Substitutions in a nanobody against a Bacillales N-acetyltransferase

The target was an N-acetyltransferase from Bacillales: MEIKQTVNKFYVGEESQPSAEITFVPAGDQRFIIDHTFVSDDLRGQGMGLQLVERVVQHAREQGKMIVPLCPFAKKTIDQHQHLQDVLVK

The starting nanobody, numbered sequentially along its chain, was: QVQLVESGGGLVQAGGSLRLSCAASRSIEGFLYMGWYRQAPGKQRELVADIFRNGLKFYADSVKGRFTIARDNAKNTAYLQMNSLKPEDTAVYYCNAVEVDGPIKELWGQGTQVTVSS

Predicted structure:
């Protein structure tokens, strides 16, 4: 399934009612805050959550920004995957 | 509705000190961090220092050892003590914070000028 992007969101499915989504908010000039991650039951167990976190990390790298994972899923995911930690603000 | 008001800027000789204050109009317990950016004429705005609610601090390499950031929850205020000031520290200093109780909200002050003369 294709991951789509709006201004502060990556999502799968319909924009108004996504099957999976991750949202992030600018914080100052140099950070994004990941505040919400959702994966529908139909998509659970397929690595969709990790893919969404990876896309936000990629986006942060492209913008030269760091990430504050307030969302518990995003925090756990980044903590468990060392290659995502170059953009982490602890 | 939440306001950040900076104070403490001004003109100072090189080697001198200033203390910036950033007072919030309500409790800062819900603030993930408070800190300062600065912008000199013709340059991009850069992060100078911030302090997270858990006490974690960040300093830009150019100010380490000279600047100290602190947070006083009882006064809803953050402080930036700037020692050993140099002409390259001349900039407008902007307070920045992110409130995380309820909707995430980014806050900026109006800025205070710091001018360091030789």
């Amino acid at each position: 399934m294709e991951i789509k992007q709006t201004v502060n969101k990556f999502y799968v499915g319909e924009e108004s009612q996504p099957s999976a989504e991750i949202t992030f908010v600018p914080a100052g000039d140099q950070r994004f805050i990941i505040d919400h991650t959702f994966v529908s039951d139909d998509l659970r167990g397929q690595g969709m959550g990790l893919q969404l976190v990876e896309r936000v990390v990629q986006h942060a790298r492209e913008q030269g920004k760091m990430i504050v994972p307030l969302c518990p899923f995003a925090k756990k995911t980044i903590d468990q995957h060392q290659h995502l930690q170059d953009v982490l603000v602890k | 509705q939440v306001q950040l008001v900076e104070s403490g800027g001004g003109l100072v000789q090189a080697g001198g000190s200033l203390r910036l204050s950033c007072a919030a109009s309500r409790s800062i317990e819900g603030f993930l961090y408070m800190g300062w950016y600065r912008q000199a004429p013709g340059k991009q705005r850069e992060l100078v220092a911030d302090i997270f609610r858990n006490g974690l601090k960040f300093y830009a390499d150019s100010v380490k050892g000279r600047f100290t950031i602190a947070r006083d929850n009882a006064k809803n205020t953050a402080y930036l003590q700037m020692n050993s000031l140099k002409p390259e520290d001349t900039a407008v200093y902007y307070c920045n914070a992110v409130e995380v109780d309820g909707p995430i909200k980014e806050l900026w002050g109006q800025g205070t000028q710091v001018t360091v003369s030789s």

All structures and outcomes here were computed from models of the interface, and none was measured.

The first mutant changed the binder's Tyr33 to Trp in CDR1, where the tyrosine rested against target Ala27. Relative to the starting design, this made a poorer predicted binder. The model could not place it reliably on the target, so no contacts explained the loss.

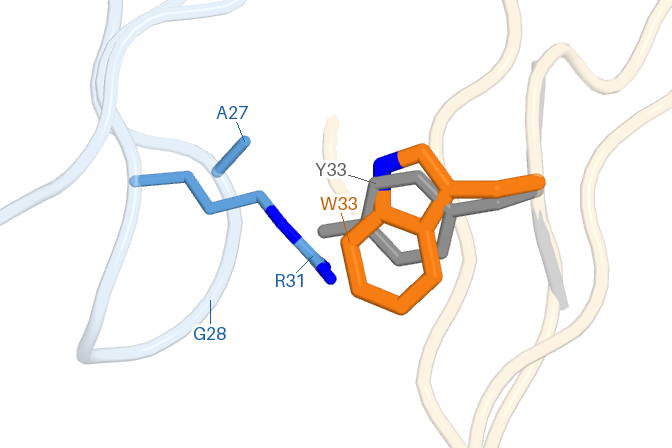
Tyr33 to Trp on the earlier pose, with the old side chain gray, the new one orange, and target Ala27, Gly28 and Arg31 blue. The close-ups each come from a single predicted structure, whose polar contacts are dashed; the text follows the consensus of the predictions, so the two can differ.

Asn96 to Tyr replaced a CDR3 residue that only grazed target Gly28. The modelling suggested looser binding, and the starting design remained the incumbent. No dependable pose emerged; perhaps the ring lacked room.

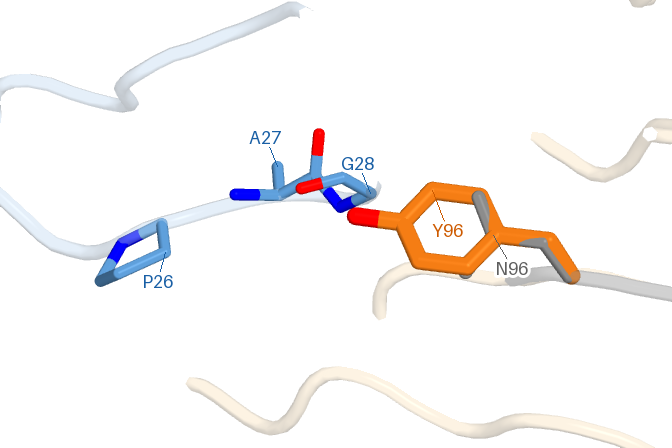
Asn96 to Tyr on the earlier pose, beside target Pro26, Ala27 and Gly28.

Val100 to Tyr altered a CDR3 contact with target Leu70. This mutant was predicted to bind about as well as the incumbent and was not kept. The pose shifted and the tyrosine met target Val25 and Asp35, with gains and losses elsewhere apparently cancelling.

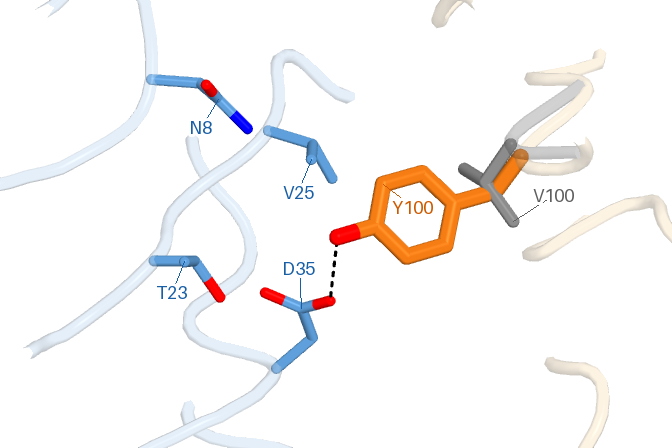
Val100 to Tyr on the new pose, near target Thr23, Val25 and Asp35.

Tyr33 to Asp put an acid in place of the ring lying against target Ala27. With it, the binder's hold was expected to loosen. The complex was too uncertain to read, though a carboxylate would plausibly be a poor partner for alanine's methyl group.

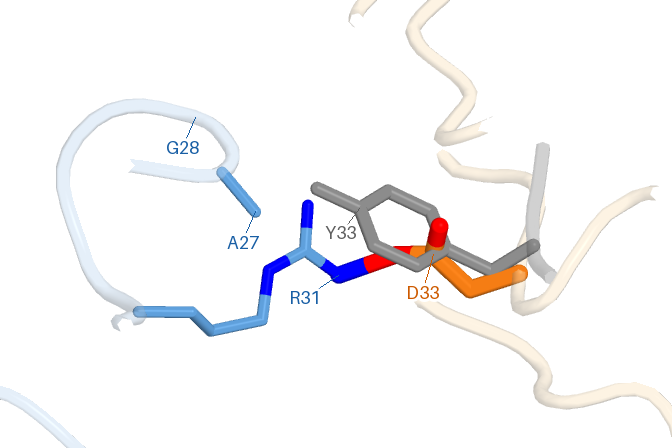
Tyr33 to Asp, with target Ala27, Gly28 and Arg31.

Glu106 to Asn changed a CDR3 residue that touched target Ala27 and hydrogen-bonded to the Gly28 backbone. The substitution made a far better predicted binder, which became the incumbent. Asparagine kept the hydrogen bond, while binder Arg45, Phe52 and Phe58 gained contacts with target Gln30, Ile33 and Val89, respectively, and a few others lapsed. Shedding a negative charge near target Asp29 while still reaching the backbone may have been the benefit.

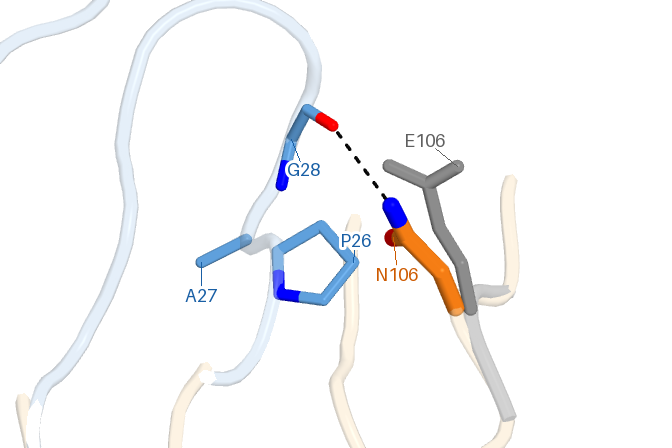
Glu106 to Asn on the new pose, beside target Pro26, Ala27 and Gly28.

Phe58 to Tyr added a hydroxyl to a CDR2 ring lying against target Arg31, Val68, Val89 and Lys90. The modelled complex suggested essentially unchanged binding, so the incumbent stayed. Tyrosine retained only Val89 and Lys90, hinting that the other contacts contributed little.

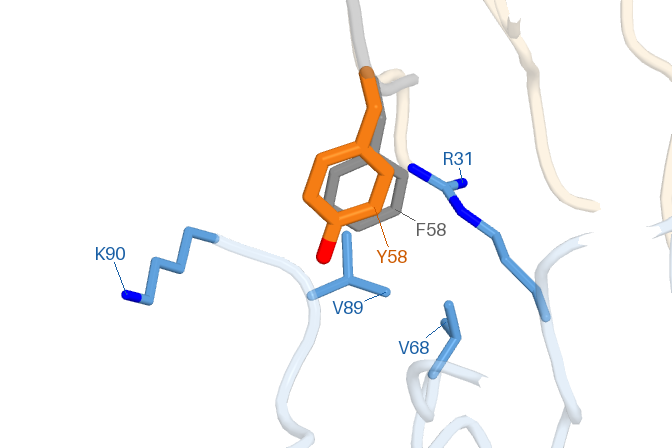
Phe58 to Tyr, with target Arg31, Val68, Val89 and Lys90.

Phe58 to Asp removed the ring from that same patch. This mutant was predicted to be about as good as the incumbent and was set aside. The aspartate touched target Val89 and formed a salt bridge with Arg31, which may have offset the lost packing and a lost hydrogen bond from binder Arg45 to target Gln30.

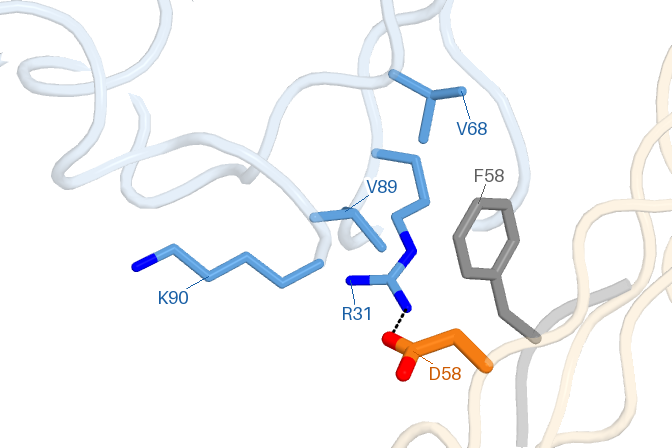
Phe58 to Asp, with target Arg31, Val68, Val89 and Lys90.

Phe58 to Leu offered the patch a smaller hydrophobic side chain. The binder's hold was expected to stay much the same, and phenylalanine remained. Leucine reached only target Val68, so the ring's broad contact seemed dispensable in this design.

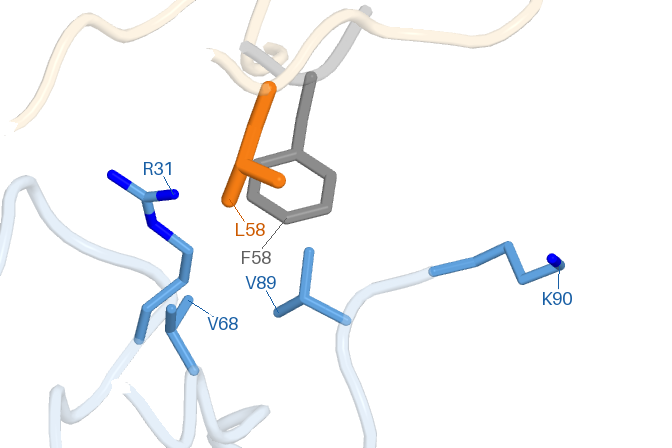
Phe58 to Leu, with target Arg31, Val68, Val89 and Lys90.

Val98 to Trp enlarged a CDR3 residue that sat against target Ala27. Relative to the incumbent, it made a poorer predicted binder. The tryptophan reached target Val25 and Pro26 and hydrogen-bonded to the latter's backbone, but binder Arg45 lost its salt bridge to target Asp29 and its bond to Gln30. Accommodating the indole probably cost more than the new contacts returned.

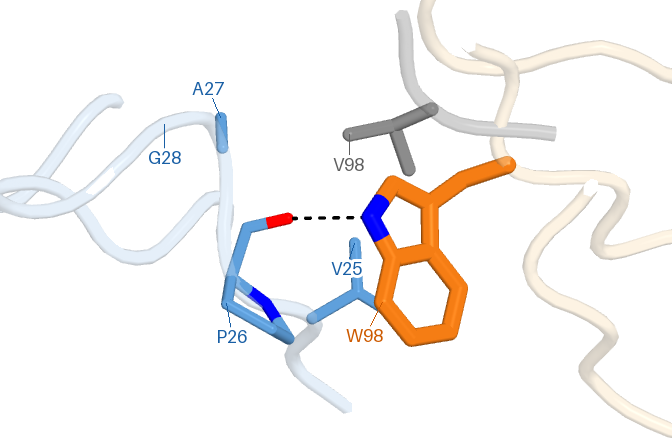
Val98 to Trp, along target Val25 through Gly28.

Tyr33 to Trp was then made in the Asn106 background, where the tyrosine touched target Ala27 and Ile33. The model suggested tighter binding, and the substitution was carried forward. The indole spanned target Ala27, Arg31, Ile33 and Val68, and binder Tyr37 regained its hydrogen bond to the target's Asp29 backbone. Since the same substitution had hurt the starting design, Asn106 presumably allowed a seating in which the larger ring could cover this mostly nonpolar surface.

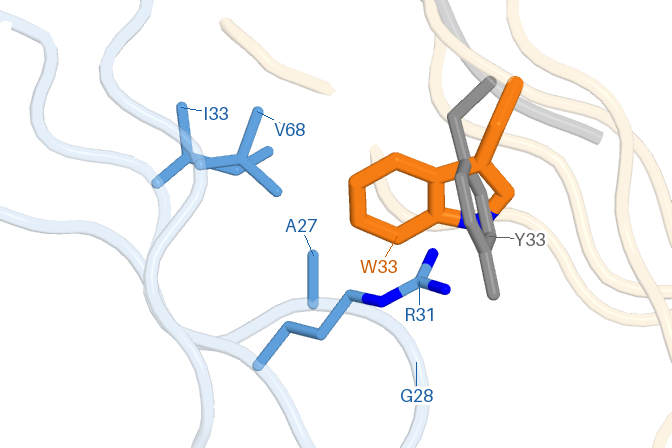
Tyr33 to Trp on the new pose, with target Ala27, Arg31, Ile33 and Val68.

Phe52 to Trp expanded a CDR2 ring that contacted target Arg31, Val68 and Val89. The mutant was predicted to be an equally good binder and was not adopted. Tryptophan met the same residues, so its extra area apparently added little.

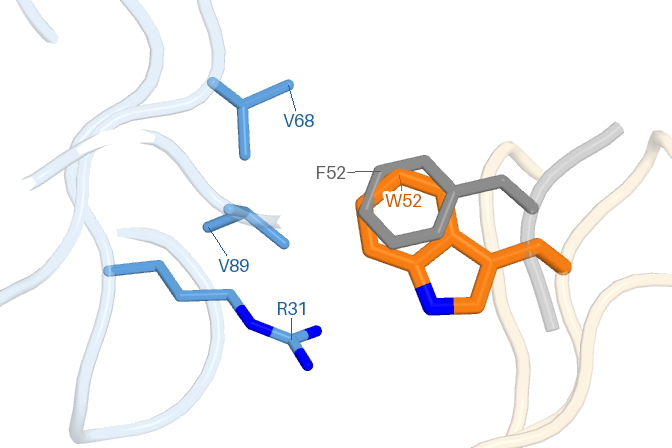
Phe52 to Trp, with target Arg31, Val68 and Val89.

Leu56 to Arg changed a CDR2 residue leaning on Lys90, the target's last residue. With arginine present, the hold was expected to tighten, and this became the incumbent. It preserved the packing and added a hydrogen bond to the Lys90 backbone. A long, positive donor plausibly suited the end of the chain, despite the lysine's own charge.

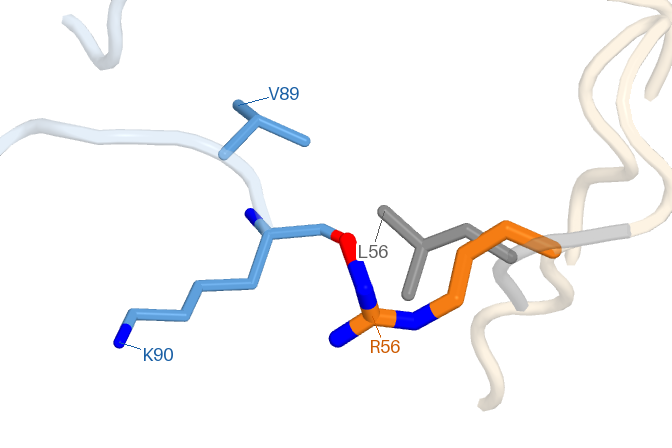
Leu56 to Arg, beside target Val89 and Lys90.

Asp50 to Trp replaced the CDR2 acid that formed a salt bridge with target Arg31. This made a far poorer predicted binder than the incumbent. No trustworthy pose was found, and the lost charge pairing, the added bulk or both could have been responsible.

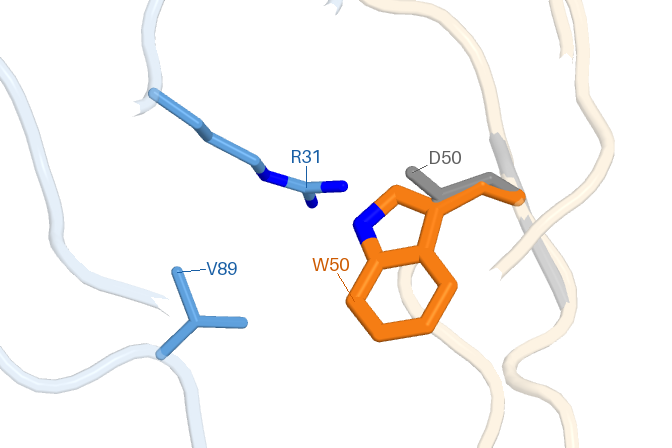
Asp50 to Trp on the earlier pose, with target Arg31 and Val89.

Phe58 to His revisited a ring that by now had no consistent contact with the target. The modelled complex suggested tighter binding, and histidine was kept. It settled against target Val89 and Lys90, probably putting an idle position back to use. The earlier substitutions here were made in another background, so they could not show whether histidine was uniquely suitable.

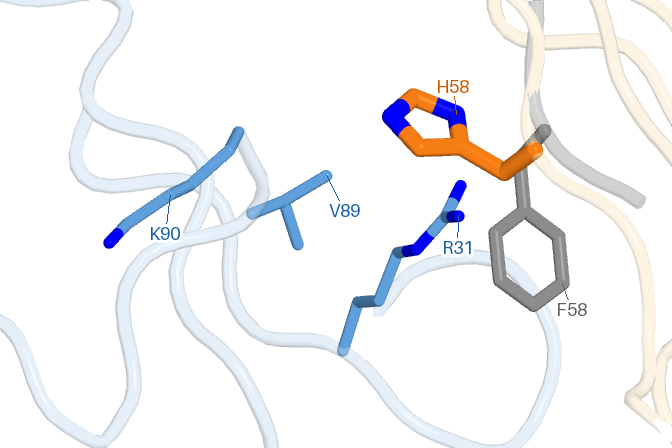
Phe58 to His, with target Arg31, Val89 and Lys90.

Arg53 to Ile altered a CDR2 residue that merely brushed target Leu70. Against the incumbent, the mutant was predicted to be much the weaker binder. It could not be positioned with confidence, and the arginine's slight contact did not explain so large a loss.

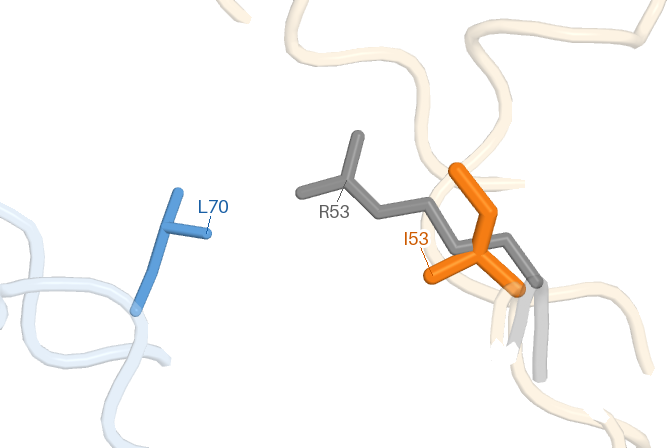
Arg53 to Ile on the earlier pose, near target Leu70.

Ile104 to Arg put a charge where CDR3 lay across target Val25, Ile33 and Asp35. The hold was expected to loosen greatly. Arginine kept Val25, hydrogen-bonded to target Thr23 and formed a salt bridge with Asp35, but it left Ile33, and binder Trp33 lost target Arg31 and Val68. The new polar bonds apparently could not repay the disturbed packing.

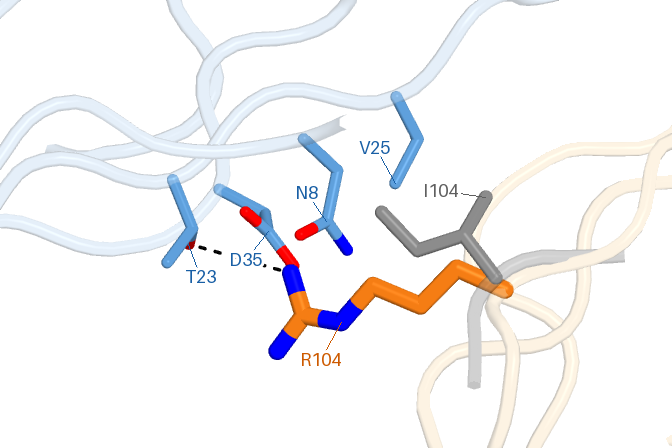
Ile104 to Arg on the new pose, with target Thr23, Val25 and Asp35.

Phe52 to Ile exchanged the ring on target Arg31, Val68 and Val89 for a branched side chain. The result was a far poorer predicted binder. Isoleucine scarcely reached Arg31, and binder His58 lost target Val89. As tryptophan had been tolerated, the site probably needed the reach and flat face of an aromatic.

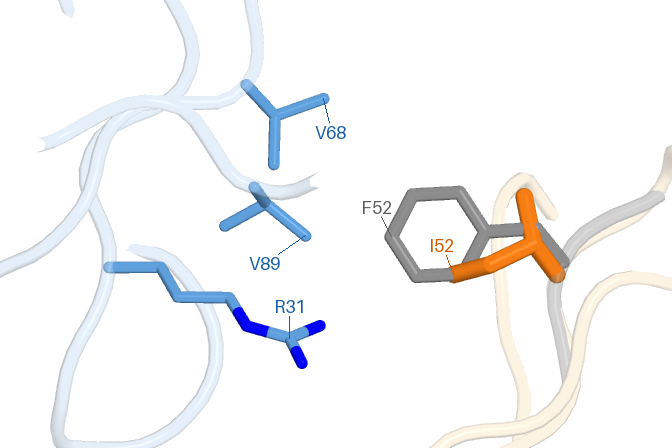
Phe52 to Ile, with target Arg31, Val68 and Val89.

Asn106 to Ser shortened the residue that touched target Ala27 and bonded to the Gly28 backbone. The model suggested much looser binding than the incumbent's. Serine only skimmed Gly28, and binder Tyr37 lost its hydrogen bond to target Asp29. Being neutral and polar was seemingly insufficient without the length to reach the backbone.

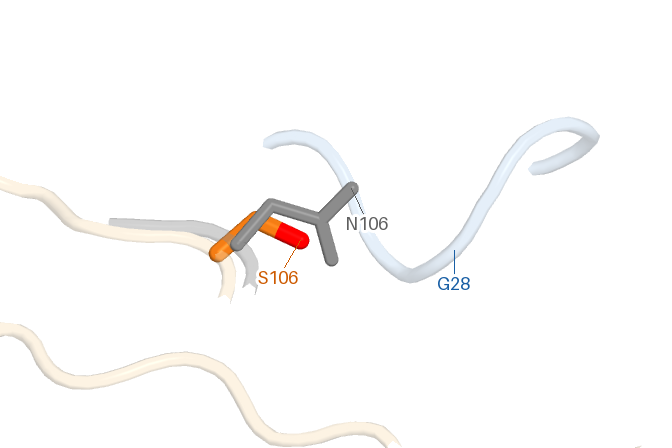
Asn106 to Ser on the new pose, beside target Gly28.

The best design combined Glu106 to Asn, Tyr33 to Trp, Leu56 to Arg and Phe58 to His. It had a confidently modelled interface and was predicted to bind far better than the start. Its sequence was: QVQLVESGGGLVQAGGSLRLSCAASRSIEGFLWMGWYRQAPGKQRELVADIFRNGRKHYADSVKGRFTIARDNAKNTAYLQMNSLKPEDTAVYYCNAVEVDGPIKNLWGQGTQVTVSS

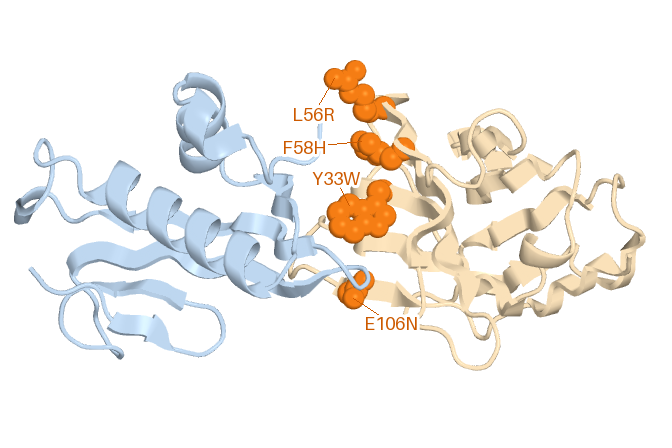
The final complex, with the target pale blue, the binder pale orange and the substituted side chains as orange spheres.

Overall, the predictions favored nonpolar cover for the target's strands and polar partners for its loops. The binder's Trp33 and an aromatic at 52 covered the surface around target Arg31 and Val68, hydrophobic Ile104 lay over target Val25 and Ile33, and Asp50 paired with target Arg31. The target's Gly28 to Gln30 loop was best met by a neutral amide at binder position 106, alongside framework Tyr37, Arg45 and Trp108, and Trp33 helped only once that amide was present. At the target's C-terminus, the models preferred a long hydrogen-bond donor at binder position 56 and, in the later background, histidine at the otherwise tolerant 58.

On the binder, the predictions argued against bulky rings at 50, 96 and 98, aspartate at 33, isoleucine at 52 or 53, arginine at 104 and serine at 106. New hydrogen bonds and salt bridges did not appear to pay when they came at the expense of the established contacts.